Student: The target is a DUF302 domain-containing protein from Hymenobacter coccineus, and the binder is a nanobody.

Target sequence: MGLLHTTAADLPHFVLAHAKVMAMVVRAESAAGARLRPVFEQFATNRAYAGITFVWLPAADAAPAGPLLTAPFFCTFAQGQLVYSDTLTTEQQVRGVLHALHAHG

Starting nanobody: QVQLQESGGGLVQAGGSLRLSCAASGSIARFLLMGWYRQAPGKLRELVAAITSDGRTGYADSVKGRFTISRDNAKNTVYLQMNSLKAEDTAVYYCNAYVLISDGLENYWGQGTQVTVSS

This is the structural model for those sequences.
């Protein structure tokens, strides 16, 4: 299905509509975000992960929070529930979270 | 810290109705998504209904047309109106909310309220 662009307001729609969702929340301009976006797109087009809906969204319009980190924030959802949430900076970290979501019963 | 408190559960006959409430200790306008999940004995917790900060709703197929989620920002409360209840709706119902914080999404759960539908 490829990497879908969404917003914070629309993210819950994907969470409710799909069995497994992995979201990349891109803070403003970020070096880690720029490095990781092509990696995340590659995962989103890989047929091994066809059961996972991959989305990305900007953090700028999210709920009020303190200063955002420069690196992207990732979260995963299974059957409508938040499973994982953290800032990730390397492909190895993102792959690990993806594999855990893929294996989620 | 956010506290969520469910109320309105109980025993009801099949075909009947209940209204669940989830009161938050702070403004619910900050929540990206609030919703209701349920868990019957021996089963996984499942999403029932959810509502976004701007009022859009989503429902599990098993409850569409019977359940309605709504929110009242002035009372900091989310409601689940459950009509045409069936035995299969028997479960503990949990309120849940997601809030964006400085380094991620934060997930809050209530303690749960029992709904029992008798034949």
């Amino acid at each position: 299905m490829g990497l879908l662009h969404t917003t914070a307001a629309d993210l819950p729609h994907f969470v409710l509509a799909h069995a497994k969702v992995m979201a990349m929340v891109v803070r403003a301009e970020s070096a880690a975000g720029a490095r990781l976006r092509p990696v995340f797109e590659q995962f989103a087009t890989n047929r091994a992960y066809a059961g996972i809906t991959f989305v990305w969204l900007p953090a700028a319009d999210a709920a009020p929070a303190g200063p955002l980190l420069t690196a992207p924030f990732f979260c995963t959802f299974a059957q409508g529930q938040l499973v994982y949430s953290d800032t990730l900076t390397t492909e190895q970290q993102v792959r690990g979270v993806l594999h855990a979501l893929h294996a989620h019963g | 810290q956010v506290q969520l408190q469910e109320s309105g559960g109980g025993l009801v006959q099949a075909g009947g109705s209940l209204r669940l409430s989830c009161a938050a200790s702070g403004s619910i306008a900050r929540f990206l998504l609030m919703g209701w999940y349920r868990q019957a004995p021996g089963k996984l917790r499942e999403l029932v209904a959810a509502i976004t900060s701007d009022g859009r709703t989503g429902y599990a197929d098993s409850v569409k047309g019977r359940f309605t989620i709504s929110r009242d920002n002035a009372k900091n409360t989310v409601y689940l109106q459950m009509n045409s209840l069936k035995a299969e709706d028997t479960a503990v119902y949990y309120c849940n909310a997601y809030v964006l914080i400085s380094d991620g999404l934060e997930n809050y759960w209530g303690q749960g309220t029992q709904v029992t539908v008798s034949s």

What is the site like?

Tutor: It combines a helix bearing target Pro12 and Leu16 with strands and a turn around target Phe77, Gly80, Gln81 and Leu82. The binder's CDR1 and CDR2 loops face the helix, while CDR3 and part of the framework meet the strands. Numbering is sequential along each chain, not by an antibody scheme. All structures and binding effects here are computed, not measured.

Student: Call the best design so far the template. The first mutant swaps binder Leu33 to Thr in CDR1 and Leu100 to Ser in CDR3. Leu33 rests on target Pro12, while Leu100 has no consistent partner. Is this predicted to be the better binder?

Tutor: No, it is predicted to be worse, with no reliable placement on the target. Losing hydrophobic surface may be responsible, but the two swaps can't be separated.

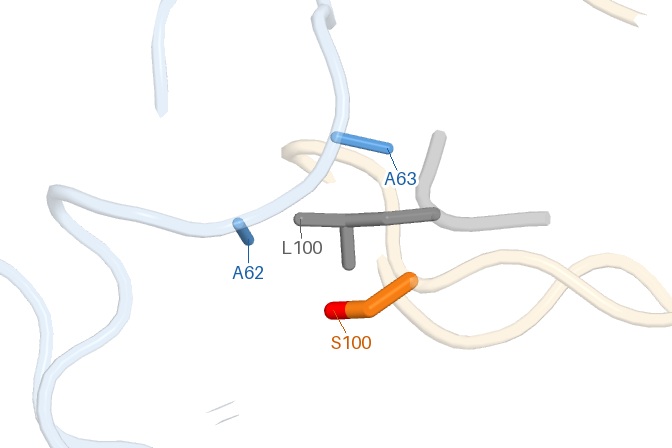
Binder Leu100 to Ser, overlaid on the template's pose near target Ala62 and Ala63, with the old side chain gray, the new one orange and target residues blue. Dashes in these pictures mark polar contacts in a single prediction; the text counts only contacts that most of the models share.

Student: Is Leu33 to Asn alone, at that same contact with target Pro12, expected to bind less well?

Tutor: Yes, weaker binding is predicted, and the pose is uncertain. Both polar replacements fit the idea that the proline ring prefers a nonpolar neighbor.

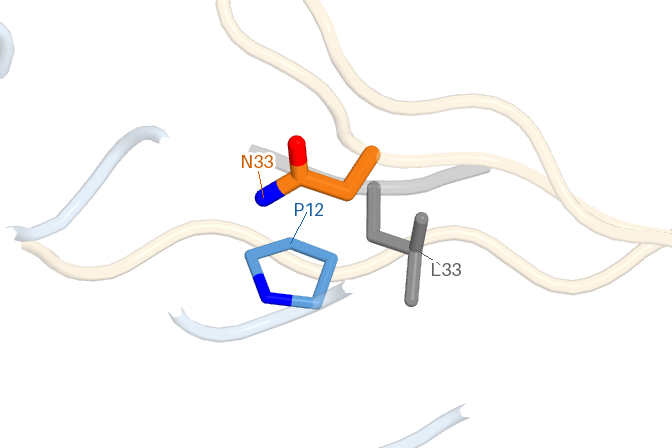
Binder Leu33 to Asn beside target Pro12.

Student: Gly104 in CDR3 grazes target Arg27, Phe73 and Ser85. Does binding get worse or better with Gly104 to Thr?

Tutor: Worse, the prediction says, and it gives no dependable pose. Perhaps the loop needs glycine's flexibility or lacks room for a branched side chain.

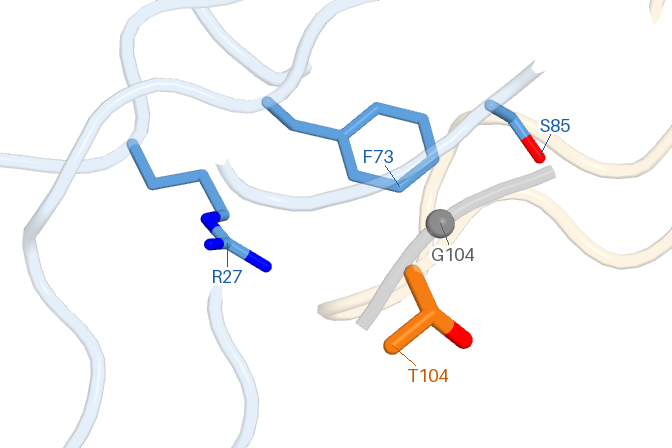
Binder Gly104 to Thr near target Arg27, Phe73 and Ser85.

Student: Asn107 in CDR3 lies against target Leu82. If the binder carried Asn107 to Leu, would binding strengthen?

Tutor: No, it is predicted to weaken. Pairing two leucines sounds attractive, but without a trustworthy pose, the contacts can't explain the result.

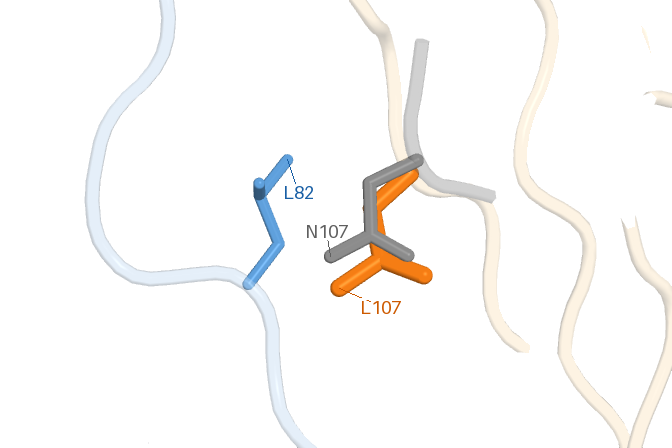
Binder Asn107 to Leu beside target Leu82.

Student: Arg56 in CDR2 hydrogen-bonds to the backbone of target Ala9, and packs against target Asp10 with a salt bridge. Is binding lost with Arg56 to Ser?

Tutor: No, predicted binding improves, and this mutant becomes the template. Ser56 only brushes target His13. Elsewhere, binder Leu32 gains packing against target Pro12, while binder Tyr98 loses it with target Phe77. A long, flexible arginine may cost more to immobilize and strip of water than its bonds repay.

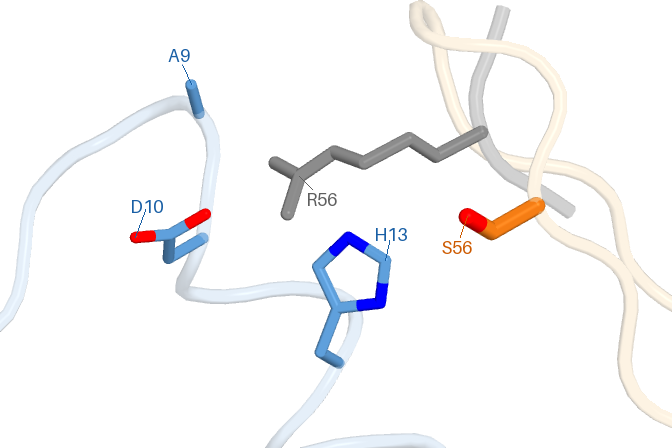
Binder Arg56 to Ser with target Ala9, Asp10 and His13.

Student: Ile101 in CDR3 just reaches target Phe73. Is the Ile101 to Ser mutant predicted to bind better?

Tutor: No, it is predicted to bind worse. Ser101 has no lasting target contact. So little contact is lost that isoleucine may instead be supporting the loop's shape.

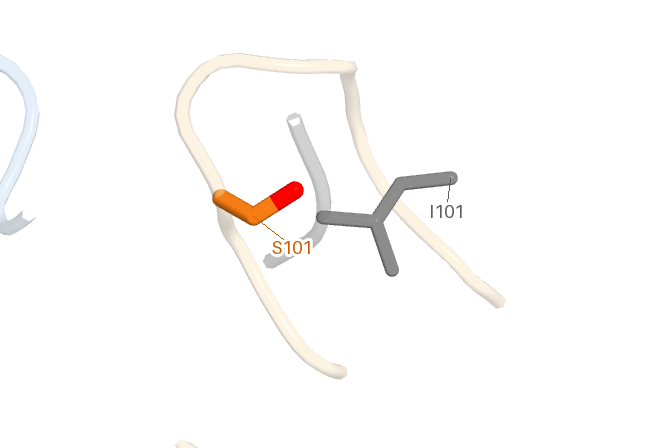
Binder Ile101 to Ser, with no target residue close enough to draw.

Student: Asp54 in CDR2 lightly touches target His13. Would poorer binding be expected with Asp54 to Asn?

Tutor: Yes, far weaker binding is predicted, with no convincing pose. Asparagine is about the same size but neutral, which suggests that the negative charge matters.

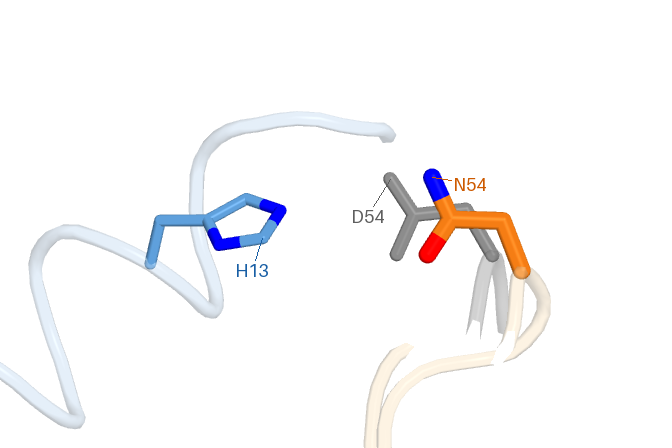
Binder Asp54 to Asn, overlaid on the template's pose beside target His13.

Student: Leu32 in CDR1 sits against target Ala8 and Pro12. Which way does binding go with Leu32 to Asn?

Tutor: It is predicted to be far better, so this is the new template. Asn32 stays against target Pro12 and hydrogen-bonds to the backbone of target Ala8, something leucine's side chain cannot do. That plausibly helps, but other contacts shift too. Binder Arg45 gains a hydrogen bond to target Gln81, and binder Leu100 meets target Val25. Binder Tyr98 regains target Phe77 while giving up its packing and hydrogen bond with target Leu82, and binder Ser102 loses a backbone hydrogen bond to target Arg27.

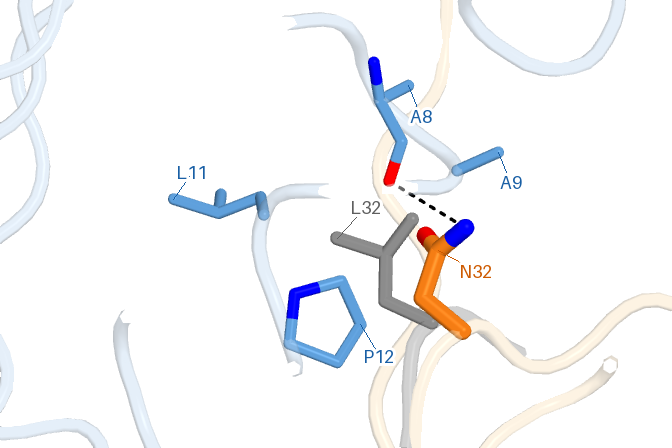
Binder Leu32 to Asn among target Ala8, Ala9, Leu11 and Pro12.

Student: Thr52 in CDR2 rests on target Pro12. Ser102 in CDR3 pairs backbone to backbone with target Ala63 and hydrogen-bonds to the backbones of target Ala65 and Gly66. Would Thr52 to Val with Ser102 to Ala strengthen binding?

Tutor: Yes, modelled binding gets stronger, and both swaps join the template. Val52 covers target Pro12 and His13. Ala102 keeps the backbone pairing and packs against target Ala65, while binder Arg45 adds a backbone hydrogen bond to target Gln81. Each swap removes a hydroxyl, which may suit these close-packed spots, though neither can take sole credit.

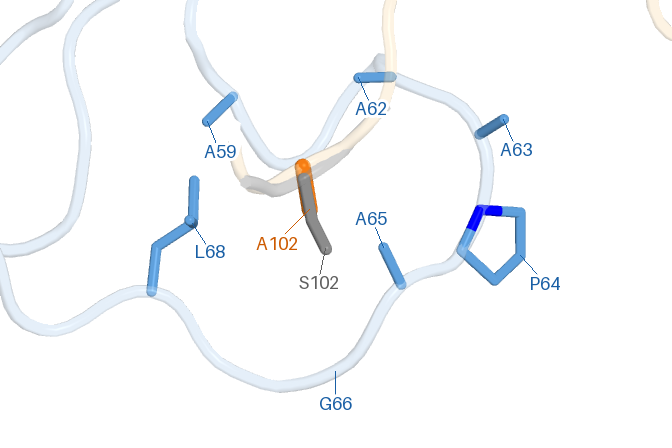
Binder Ser102 to Ala near target Ala63, Pro64, Ala65 and Gly66.

Student: Binder Asp54 now hydrogen-bonds to target His13, which binder Ser56 brushes. Is binding lost with Asp54 to Glu plus Ser56 to Ala?

Tutor: Yes, predicted binding declines sharply. Glu54 finds no stable partner, and Ala56 still only skims the histidine. Binder Arg45 loses both bonds to target Gln81, although binder Asp103 gains contact with target Ala65. Glutamate keeps the charge, so length may matter too, but the alanine could share the blame.

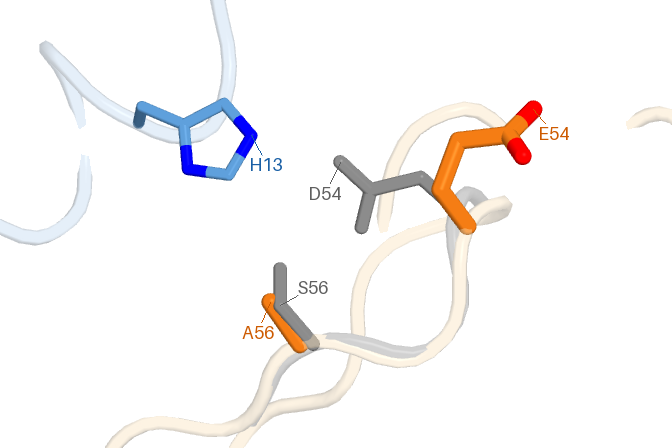
Binder Asp54 to Glu and Ser56 to Ala beside target His13.

Student: Take Asp54 to Gly with Tyr98 to Gly. The aspartate bonds to target His13, and the tyrosine, in CDR3, leans on target Phe77. Is this mutant predicted to be better?

Tutor: No, it is predicted to be far worse and cannot be placed reliably. Removing both side chains presumably costs contacts on helix and strand alike, and may loosen the binder's backbone.

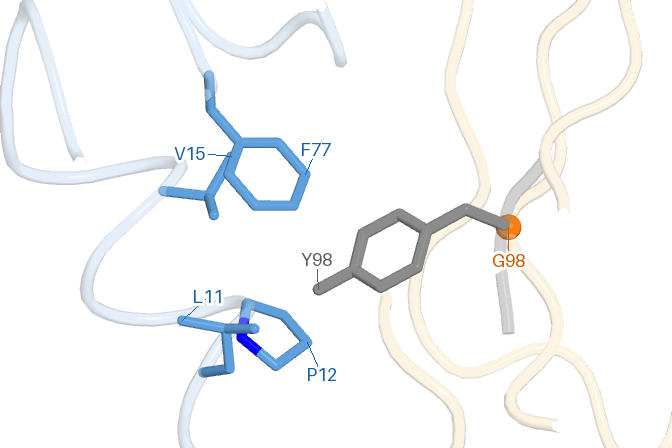
Binder Tyr98 to Gly, overlaid on the template's pose near target Leu11, Pro12, Val15 and Phe77.

Student: On this template, with its hydrogen bond to target His13, would one expect Asp54 to Asn to bind less well?

Tutor: Yes, much weaker binding is predicted again. Asn54 merely grazes target Asp10 and His13, and binder Arg45 loses a hydrogen bond to target Gln81. This single swap suggests that a neutral amide cannot replace the carboxylate as the histidine's partner.

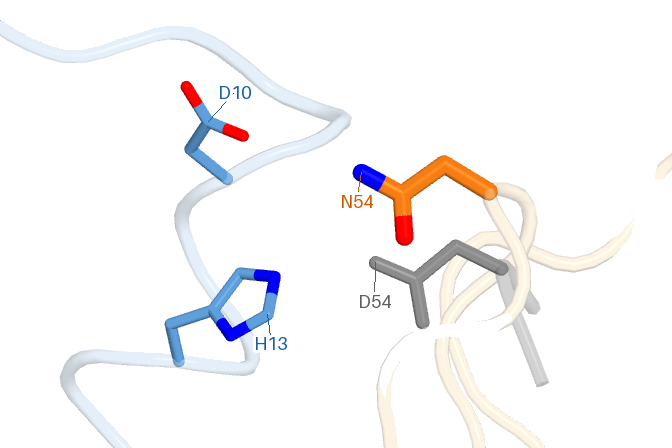
Binder Asp54 to Asn with target Asp10 and His13.

Student: Binder Ser56 skims target His13, and binder Tyr98 contacts target Phe77. Is binding worse or better with Ser56 to Thr and Tyr98 to His?

Tutor: Far worse, by prediction. Thr56 settles against target His13 and binder Leu105 reaches target Phe77, but His98 scarcely meets that ring. In the framework, Tyr37 loses its packing with target Gly80, and Arg45 loses both bonds to target Gln81. The smaller, more polar ring may fill tyrosine's place poorly, though its effect isn't isolated.

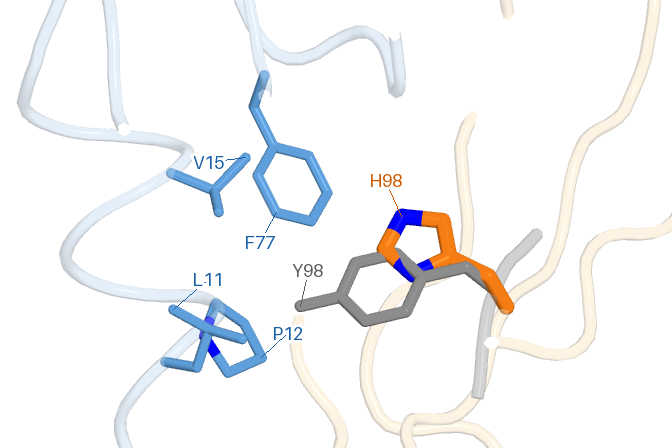
Binder Tyr98 to His near target Leu11, Pro12, Val15 and Phe77.

Student: Binder Ala102 pairs with the backbone of target Ala63 and touches target Ala65. Would binding get stronger with Ala102 to Thr, plus Ser56 to Pro beside target His13?

Tutor: No, it is computed to weaken greatly, leaving no credible pose. Proline could distort CDR2, or threonine could crowd the backbone pairing, but both are guesses.

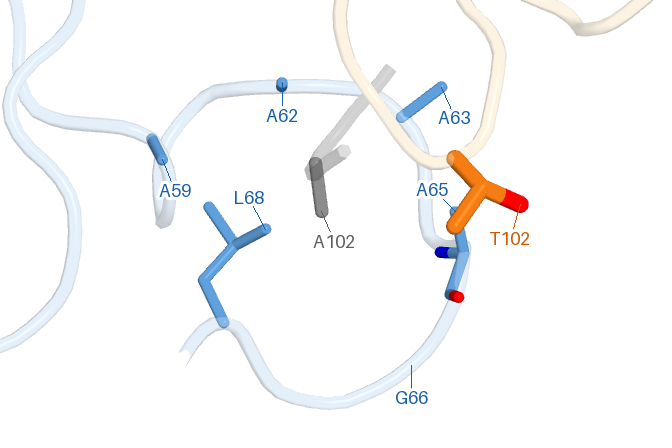
Binder Ala102 to Thr, overlaid on the template's pose near target Ala62, Ala63, Ala65 and Gly66.

Student: Binder Leu100 now nestles among target Ala8, Val25, Leu57 and Phe73, and pairs backbones with target Ala63. Binder Asn107 still touches target Leu82. Is binding lost with Leu100 to Ala and Asn107 to Gln?

Tutor: Yes, predicted binding falls steeply, and the pose is unresolved. Alanine probably leaves a gap in that hydrophobic cluster, and the longer glutamine may also fit badly.

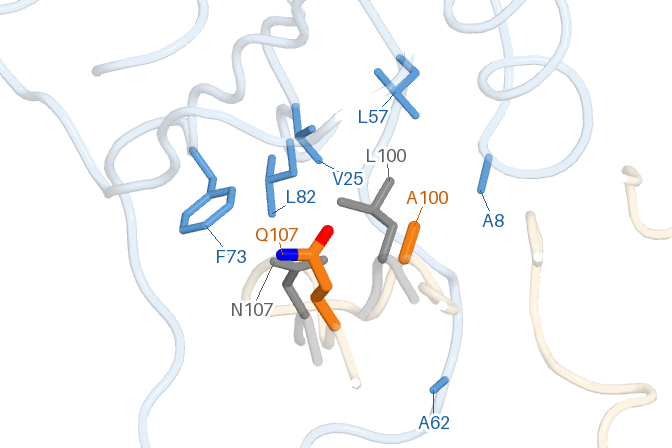
Binder Leu100 to Ala and Asn107 to Gln with target Ala8, Val25, Leu57, Phe73 and Leu82.

Student: Gly58 in CDR2 has no regular target contact, while Leu105 in CDR3 lies on target Cys75 and Leu82. Is Gly58 to His with Leu105 to Ile predicted to make a better binder?

Tutor: Yes, it is predicted to be better, and both swaps are kept. His58 rests against target Leu16, while Ile105 retains target Leu82 and trades target Cys75 for Phe73. The gain may come from covering more of the helix, fitting the strands more snugly, or both.

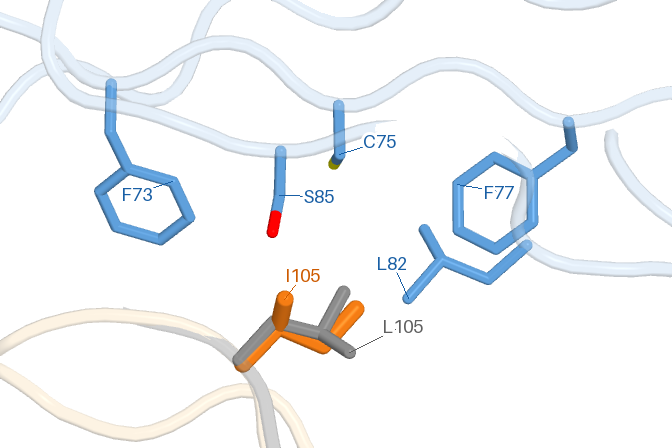
Binder Leu105 to Ile among target Phe73, Cys75, Phe77, Leu82 and Ser85.

Student: Which design comes out best overall?

Tutor: That one, carrying Leu32 to Asn, Thr52 to Val, Arg56 to Ser, Gly58 to His, Ser102 to Ala and Leu105 to Ile. It is predicted to bind far better than the start, with a confidently modelled interface.

Final nanobody: QVQLQESGGGLVQAGGSLRLSCAASGSIARFNLMGWYRQAPGKLRELVAAIVSDGSTHYADSVKGRFTISRDNAKNTVYLQMNSLKAEDTAVYYCNAYVLIADGIENYWGQGTQVTVSS

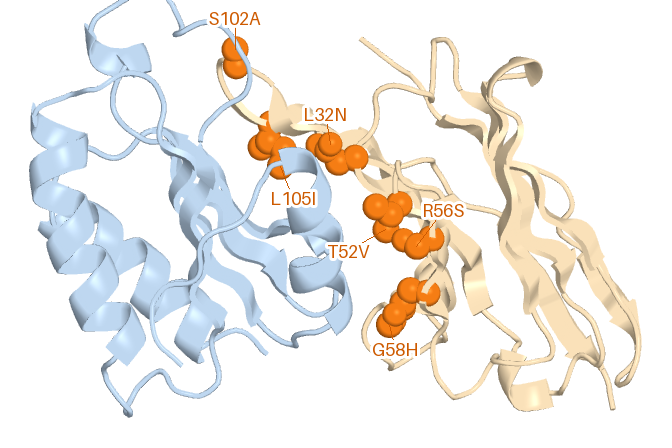
The whole final complex, with the target pale blue, the binder pale orange and side chains that differ from the start as orange spheres.

Student: So what does this target want from a binder?

Tutor: On the helix, the predictions favor mostly nonpolar cover for target Pro12 and Leu16, supplied by binder Leu33, Ala50, Val52 and the ring of His58. Around that patch, single swaps support asparagine over leucine at binder position 32, serine over arginine at 56, and aspartate at 54, facing target His13. In the final model, Asn32 keeps its packing but not its hydrogen bond.

Across the rest of the site, they favor bulky aromatic or aliphatic side chains: binder Tyr98 on target Phe77, binder Leu100 on target Ala8, and binder Ile105 on target Phe73 and Leu82. Small Ala102 accompanies them in CDR3, though all four choices rest on paired swaps. Binder Asn107 meets target Leu82, and the untested framework residues Tyr37, Arg45 and Trp109 hold the target's Gly80 and Gln81.

The predictions argue against replacing binder Asp54 or Asn107, making Leu33 or Ile101 polar, shrinking Tyr98 or Leu100, or putting threonine in place of Gly104.